# Substitutions in a minibinder against a Methanosarcinales CR-type domain-containing protein

Target sequence: MGSISIVILEELGNQKYILKCAVCGGSGEMSRDHDGHSPYVICSVCYGRGKVLVEVSGSLPFVTCAVCNGSGEMSRDHDGHSPYVICSACLGVGAQPITGGMELIR

Starting binder sequence: DEEVYRFFVEQIEVFFERFERFLRRSRERGRLDEDNARLYKRLLIEILSRFNSFLRRSGYSKRFDLNVVRRESFRSEEDARRMRRRFRRLLRQ

Predicted structure:
Amino acid sequence: MGSISIVILEELGNQKYILKCAVCGGSGEMSRDHDGHSPYVICSVCYGRGKVLVEVSGSLPFVTCAVCNGSGEMSRDHDGHSPYVICSACLGVGAQPITGGMELIR
Amino acid sequence: DEEVYRFFVEQIEVFFERFERFLRRSRERGRLDEDNARLYKRLLIEILSRFNSFLRRSGYSKRFDLNVVRRESFRSEEDARRMRRRFRRLLRQ
């Protein structure tokens, strides 16, 4: 397991789960305190809600997304300077089912 | 699916609360971060577009008119509140 926690907030049944948004850490906002220059921006993965809805077509448990290492975002040197550049493998969820796939409903 | 519908509605309501707060704080500071304002507007169009697609797949004929959003400049909290009232009016149809 990676060091980043996968947090299931609700299990709705029918293979639907509400997870804590990995990109913003549940806050709904992205902080840019590194340059002190940028205001907080709304998280584009969860639209400010701090949580996301997924529908699992595969099998549980959830495992850390190996591409982003659980952060939900892809690293970009100097390009946009934004931690909210979405990981294309997990679409910002930071996790995937252990087998098969999932759909991010948002 | 009723649970997905409710999730969309709650997500859009939270989004409006954040957008209204952003605009209110911008007025209090006496400046508007134009890049951030464009981001809020783009994301509003995205989430409402996704809601329209969900409504279509679910058999509803009603749609939120995205051109109303595109024409709005969103310079003040009241602009966002007016748009939010339009959204709520759609829900009642």

The target was a CR-type domain-containing protein from Methanosarcinales, possibly a single domain of it. The site combined strand residues, including Ile18, Ile42, Val52 and Leu53, with loop residues such as Tyr47, Arg49 and Arg106. The 93-residue starting minibinder met this surface mainly through helices 1 and 2.

Each variant was made from, and compared with, the best design up to that point, called the working design. All structures and outcomes were computed, and none was measured in an experiment.

## p.Arg50Gln

The helix 2 substitution p.Arg50Gln outperformed the starting design in silico and gave the new working design. Binder Arg50 had placed a positive charge close to target Arg106. The neutral glutamine lay against Arg106 and target Tyr47 and hydrogen-bonded to the tyrosine. Relief of repulsion and the added bond probably both helped, although the contacts of helix 1 with Arg106 also rearranged.

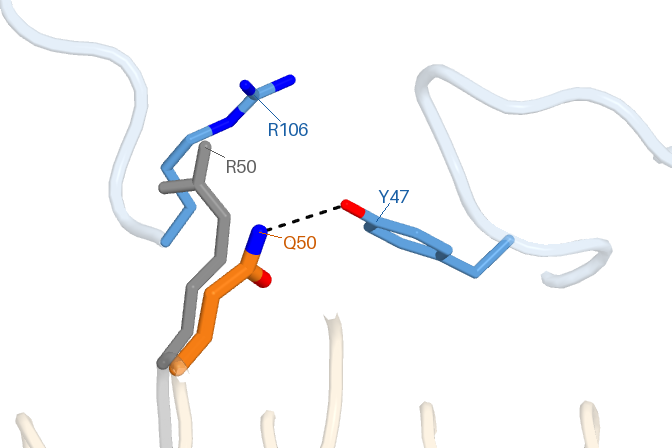
Binder p.Arg50Gln is shown with the old side chain in gray, the new one in orange, and target Tyr47 and Arg106 in blue. Here and below, any dashes link polar atoms that lie close in one sampled model; the text goes by what most predictions agree on, which may be fewer bonds.

## p.Asn36Ile + p.Leu39Tyr + p.Leu43Pro

Combining p.Asn36Ile + p.Leu39Tyr + p.Leu43Pro in helix 2 worsened predicted binding, and the variant was dropped. Binder Ile36 made no lasting contact, Tyr39 reached target Arg32 and Val41, and Pro43 kept the leucine's contact with target Tyr47 but not Ser44. Despite gains elsewhere, binder Gln50 lost its hold on Tyr47. Proline may have distorted the helix, but its effect was not isolated.

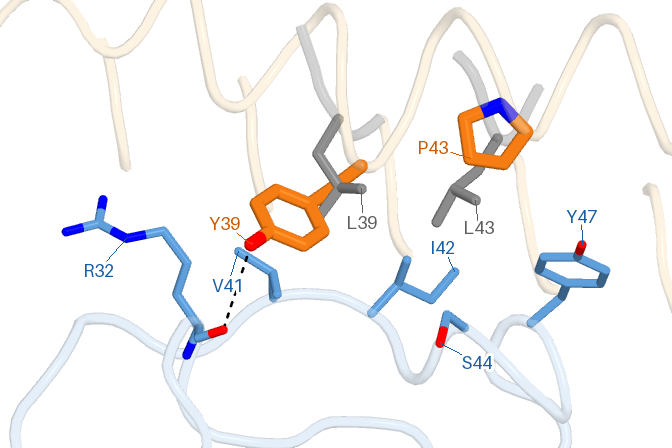
Binder p.Leu39Tyr and p.Leu43Pro are shown with target Arg32, Val41, Ile42, Ser44 and Tyr47.

## p.Val14Leu

With p.Val14Leu in helix 1, the binder was predicted to bind far worse, so valine stayed. Binder Val14 had only grazed target Gly48 and Arg49, and the leucine variant could not be placed reliably on the target. There may be too little room beside this loop for a longer side chain.

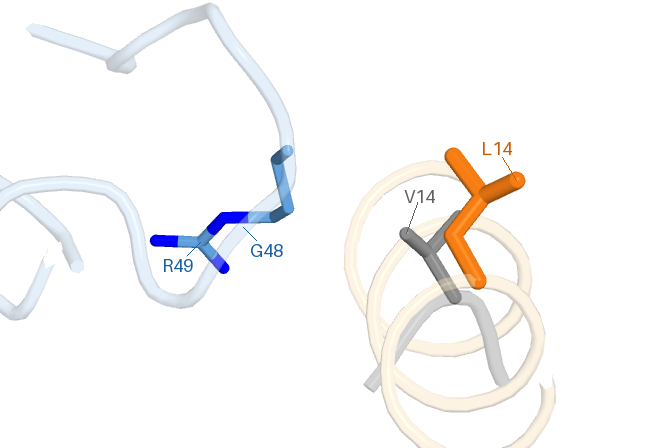
Binder p.Val14Leu is shown beside target Gly48 and Arg49.

## p.Glu3Met

Predicted binding was essentially unchanged by p.Glu3Met, which was not adopted. Near the start of helix 1, glutamate and methionine both rested against target Leu12. A more hydrophobic side chain apparently added little to that contact.

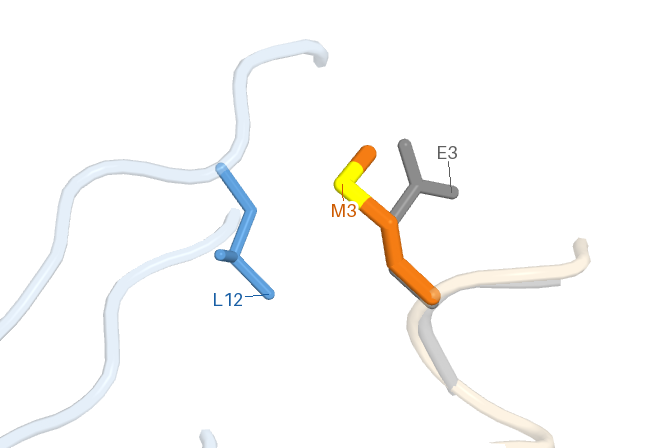
Binder p.Glu3Met is shown with target Leu12.

## p.Glu10Asn + p.Glu46Gln

The pair p.Glu10Asn + p.Glu46Gln underperformed in silico and was set aside. In helix 1, binder Glu10 had formed a salt bridge with target Lys51, whereas Asn10 touched and hydrogen-bonded to target Arg49. In helix 2, Gln46 preserved the hydrogen bond to target Tyr47 and leaned on that residue, while binder Gln50 lost its packing there. Removing two negative charges near a basic surface may have been costly, though neither substitution could be blamed individually.

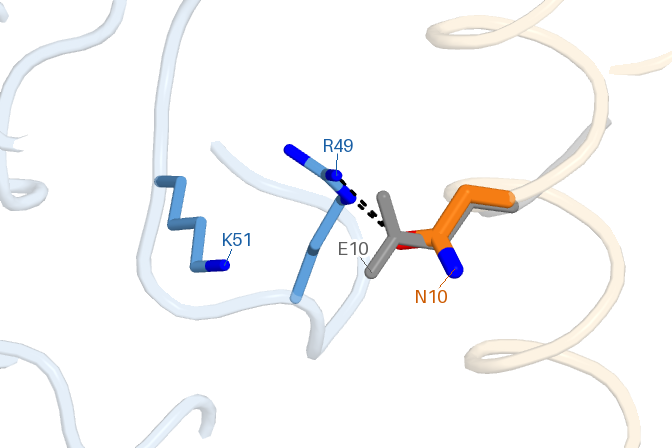
Binder p.Glu10Asn is shown with target Arg49 and Lys51.

## p.Val4Ala + p.Phe7Tyr + p.Leu43Phe

The variant p.Val4Ala + p.Phe7Tyr + p.Leu43Phe was predicted to bind far worse and was discarded. In helix 1, Val4 had contacted target Lys16 and Leu53, and Phe7 had nestled among target Ile18, Arg49, Lys51, Val52 and Leu53. In helix 2, Leu43 had covered target Ser44 and Tyr47. No dependable model of the new complex emerged, so the contacts could not show which change did the damage.

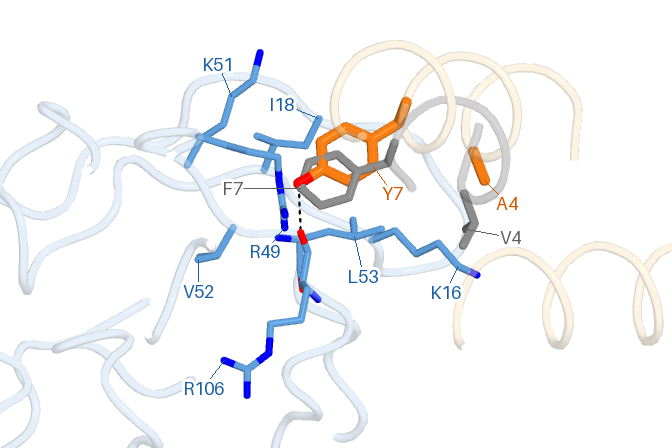
Binder p.Phe7Tyr and p.Val4Ala are shown with target Lys16, Ile18, Arg49, Lys51, Val52, Leu53 and Arg106.

## p.Phe7Trp + p.Asp35Glu

Together, p.Phe7Trp + p.Asp35Glu outperformed the working design in silico, and both were carried forward. Binder Trp7 set a larger ring against the same target residues as phenylalanine, with a backbone hydrogen bond to target Arg49. In helix 2, Asp35 had lacked a stable partner, but the longer Glu35 formed a salt bridge with target Arg32. Fuller burial of the patch, the new charge pair, or both could account for the gain.

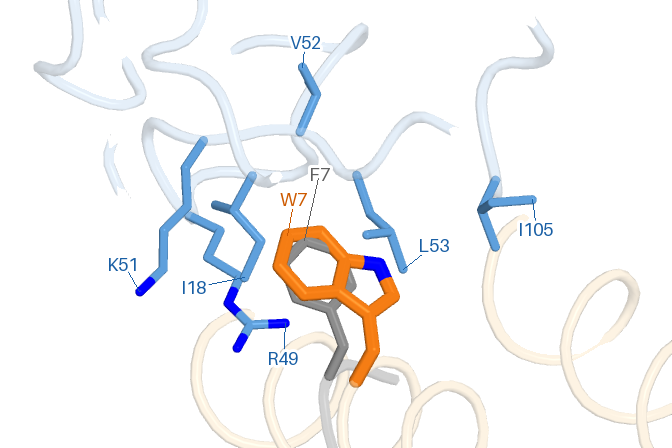
Binder p.Phe7Trp is shown with target Ile18, Arg49, Lys51, Val52, Leu53 and Ile105.

## p.Phe8Ser

On its own, p.Phe8Ser underperformed by a wide margin in silico and was rejected. The helix 1 phenylalanine had lain against target Arg106, whereas serine made no persistent contact. Binder Val4, Trp7 and Gln11 picked up interactions with target Ile105 or Arg106, but these did not compensate. The result suggested that position 8 needed nonpolar bulk.

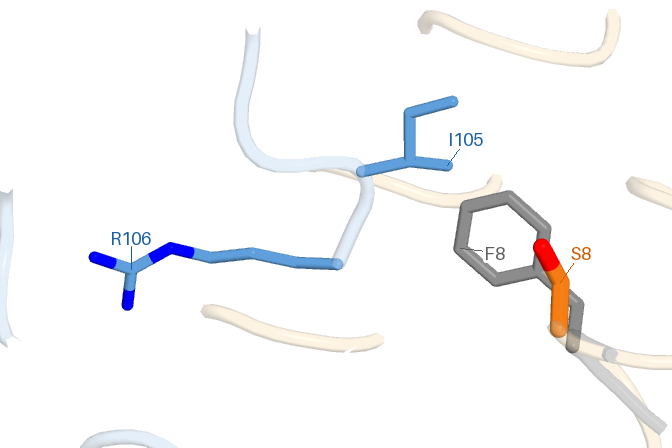
Binder p.Phe8Ser is shown with target Ile105 and Arg106.

## p.Glu10Pro + p.Glu35Gly + p.Gln50His

The combination p.Glu10Pro + p.Glu35Gly + p.Gln50His roughly matched the working design in silico and was not kept. Binder positions 10 and 35 lost their salt bridges to target Arg49 and Arg32, respectively. Binder His50 reproduced the glutamine's hydrogen bond to target Tyr47 and its contact with Arg106. A new salt bridge between binder Glu3 and target Lys16 may have offset the losses, but the contacts did not fully explain why two helix-weakening residues were tolerated.

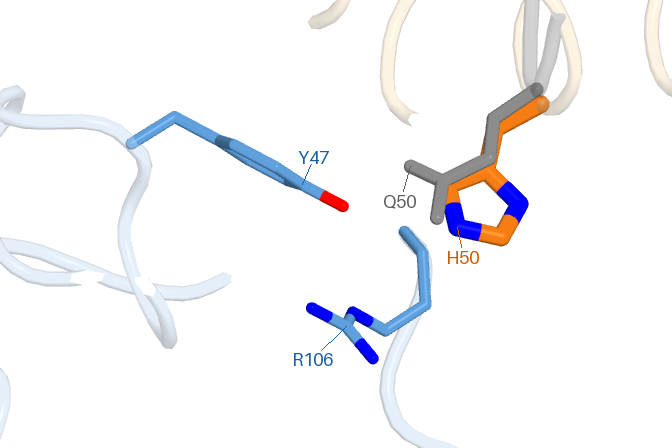
Binder p.Gln50His is shown with target Tyr47 and Arg106.

## p.Gln11Val + p.Phe15Ile

Predicted binding was far worse with p.Gln11Val + p.Phe15Ile, and the working design stood. From the middle of helix 1, Gln11 had contacted target Tyr47 and Arg49, while Phe15 had spanned target Ile42 and Tyr47. The variant had no reliable bound arrangement. Its shorter, beta-branched side chains may have fitted this central surface poorly, although their separate effects were unknown.

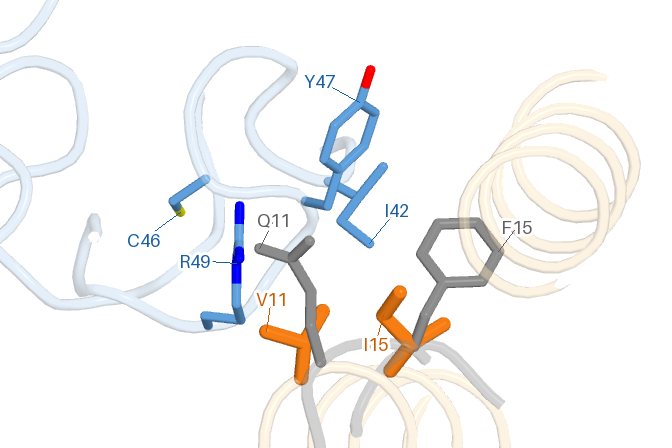
Binder p.Gln11Val and p.Phe15Ile are shown with target Ile42, Cys46, Tyr47 and Arg49.

## p.Arg6Glu

The charge reversal p.Arg6Glu performed about the same in silico and was not retained. Neither residue at this helix 1 position engaged the target consistently, which probably explained the indifference, and only a few neighboring contacts shifted.

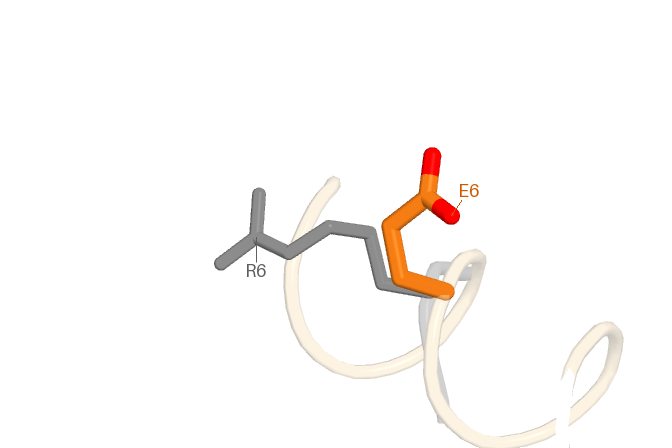
Binder p.Arg6Glu is shown with no target residue near enough to be drawn.

## p.Phe8Glu + p.Arg18Tyr

The helix 1 variant p.Phe8Glu + p.Arg18Tyr fell far short of the working design in silico and was dropped. Binder Phe8 had rested on target Arg106. Binder Arg18 had formed a salt bridge with target Glu29, hydrogen-bonded to the target backbone at Ser27 and Gly48, and touched Gly28 and Ile42. The new complex could not be modelled with confidence. Tyrosine was unlikely to reproduce that network, but losing nonpolar bulk at position 8 might have sufficed, as the serine variant suggested.

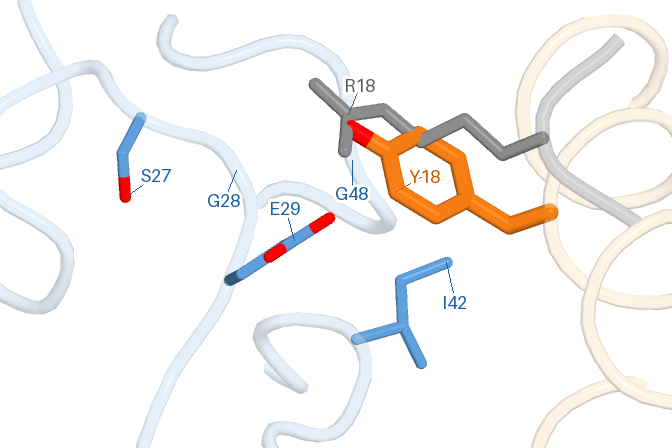
Binder p.Arg18Tyr is shown with target Ser27, Gly28, Glu29, Ile42 and Gly48.

## p.Phe8Leu + p.Leu39Val + p.Met83Ile

The variant p.Phe8Leu + p.Leu39Val + p.Met83Ile was predicted to bind better and became the working design. Binder Leu8 maintained the contact with target Arg106, so an aromatic ring appeared dispensable. Binder Val39 kept the leucine's contact with target Val41 but not Ile42, while nearby Asn36 gained a hydrogen bond to target Arg32 and a contact with Val41. Position 83, in helix 4, had no regular target contact before or after. The smaller valine may have let helix 2 settle more favorably, but no single substitution could be credited.

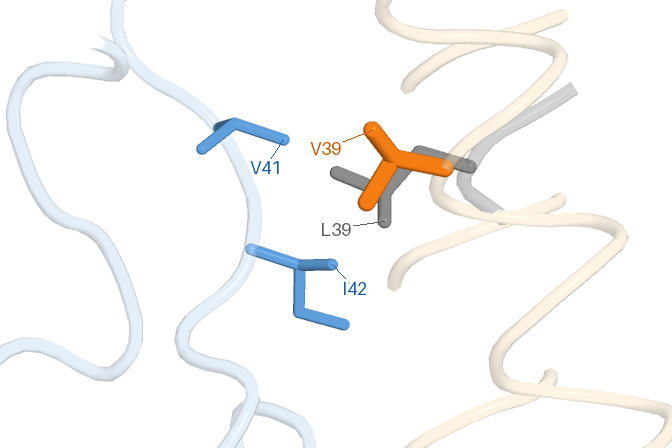
Binder p.Leu39Val is shown with target Val41 and Ile42.

## p.Val39Ala

Shortening the same helix 2 side chain with p.Val39Ala made predicted binding much worse, and valine was retained. Alanine no longer reached target Val41 consistently, and binder Asn36 lost its hydrogen bond to target Arg32. Position 39 seemed to need enough bulk to meet Val41.

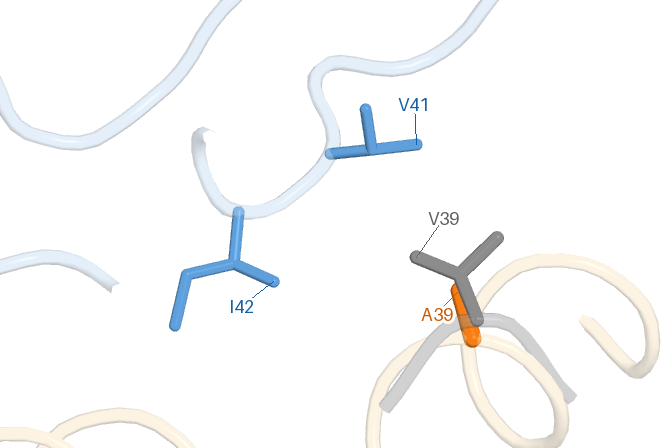
Binder p.Val39Ala is shown with target Val41 and Ile42.

## p.Tyr40Gln

The helix 2 substitution p.Tyr40Gln underperformed in silico and was not carried forward. Glutamine still touched target Ile42, as tyrosine had, but binder Asp33 and Glu35 both lost their salt bridges to target Arg32. The aromatic ring may have helped position this end of the helix and the adjoining loop.

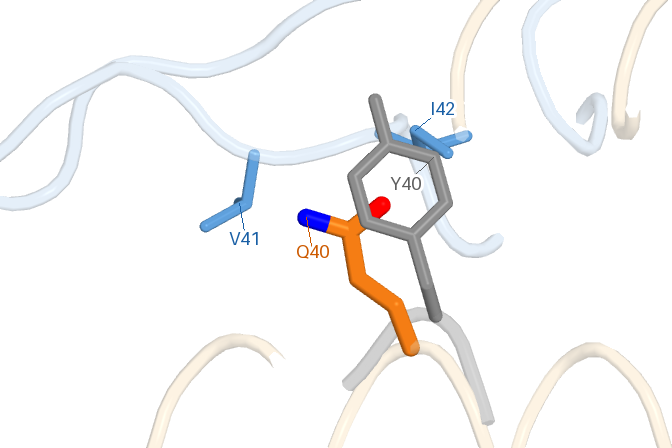
Binder p.Tyr40Gln is shown with target Val41 and Ile42.

## p.Gln11Met + p.Asn36Leu

With p.Gln11Met + p.Asn36Leu, the binder was predicted to bind far worse, and both amides stayed. In helix 1, Met11 kept the contact with target Tyr47 and, like binder Trp7, reached target Arg106, which binder Leu8 no longer touched. In helix 2, Leu36 still met target Val41 but lacked the asparagine's hydrogen bonds to target Arg32 and the backbone of target Tyr40. Binder Val39 also parted from Val41. The lost hydrogen bonds were a plausible cause, though the rearrangement around Arg106 may have contributed.

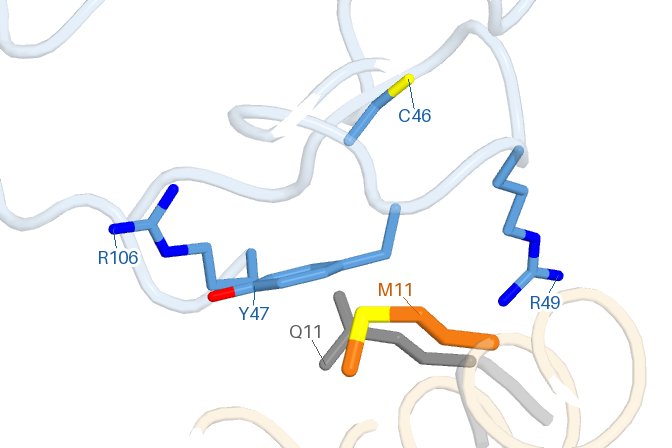
Binder p.Gln11Met is shown with target Cys46, Tyr47, Arg49 and Arg106.

## The design carrying p.Phe7Trp + p.Phe8Leu + p.Asp35Glu + p.Leu39Val + p.Arg50Gln + p.Met83Ile

The best design overall carried these six substitutions. It far outperformed the starting design in silico, and its interface was predicted with confidence.

Final binder sequence: DEEVYRWLVEQIEVFFERFERFLRRSRERGRLDEENARVYKRLLIEILSQFNSFLRRSGYSKRFDLNVVRRESFRSEEDARRIRRRFRRLLRQ

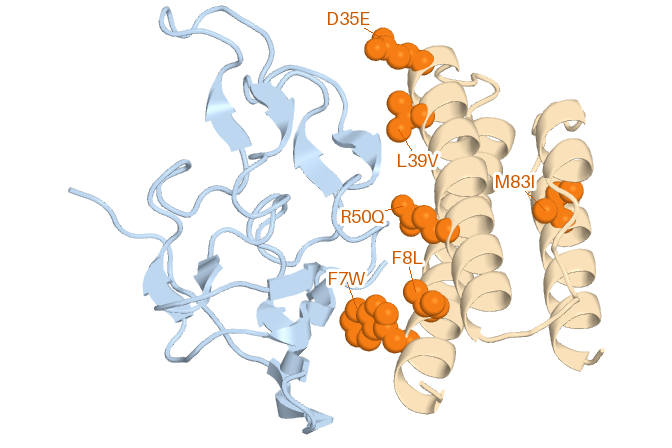
The whole final complex is shown with the target in pale blue, the binder in pale orange, and side chains that differ from the start as orange spheres.

On binder helix 1, the predictions favored a large aromatic residue at position 7 against target Ile18, Val52 and Leu53, a substantial nonpolar residue at position 8 against target Arg106, and a compact valine at position 14 beside target Arg49. They also supported keeping binder Gln11 and Phe15 on target Tyr47, and binder Arg18 on target Glu29 and the nearby backbone, although these were changed only in combinations.

On helix 2, they favored a neutral hydrogen-bonding residue at position 50, next to target Tyr47 and Arg106, with binder Leu43, Glu46 and Ile47 also surrounding that tyrosine. At the other end, the preferred binder had a medium-sized hydrophobic residue at position 39 on target Val41, tyrosine at position 40 on target Ile42, and polar partners for target Arg32 at positions 33, 35 and 36. Binder positions 3 and 6 tolerated the changes tried.

The predictions argued against arginine at binder position 50, leucine at 14, very small side chains at 8 or 39, and glutamine at 40. More tentatively, they disfavored replacing binder Leu43 with proline or phenylalanine, or giving up the hydrogen bonds of binder Arg18 and Asn36.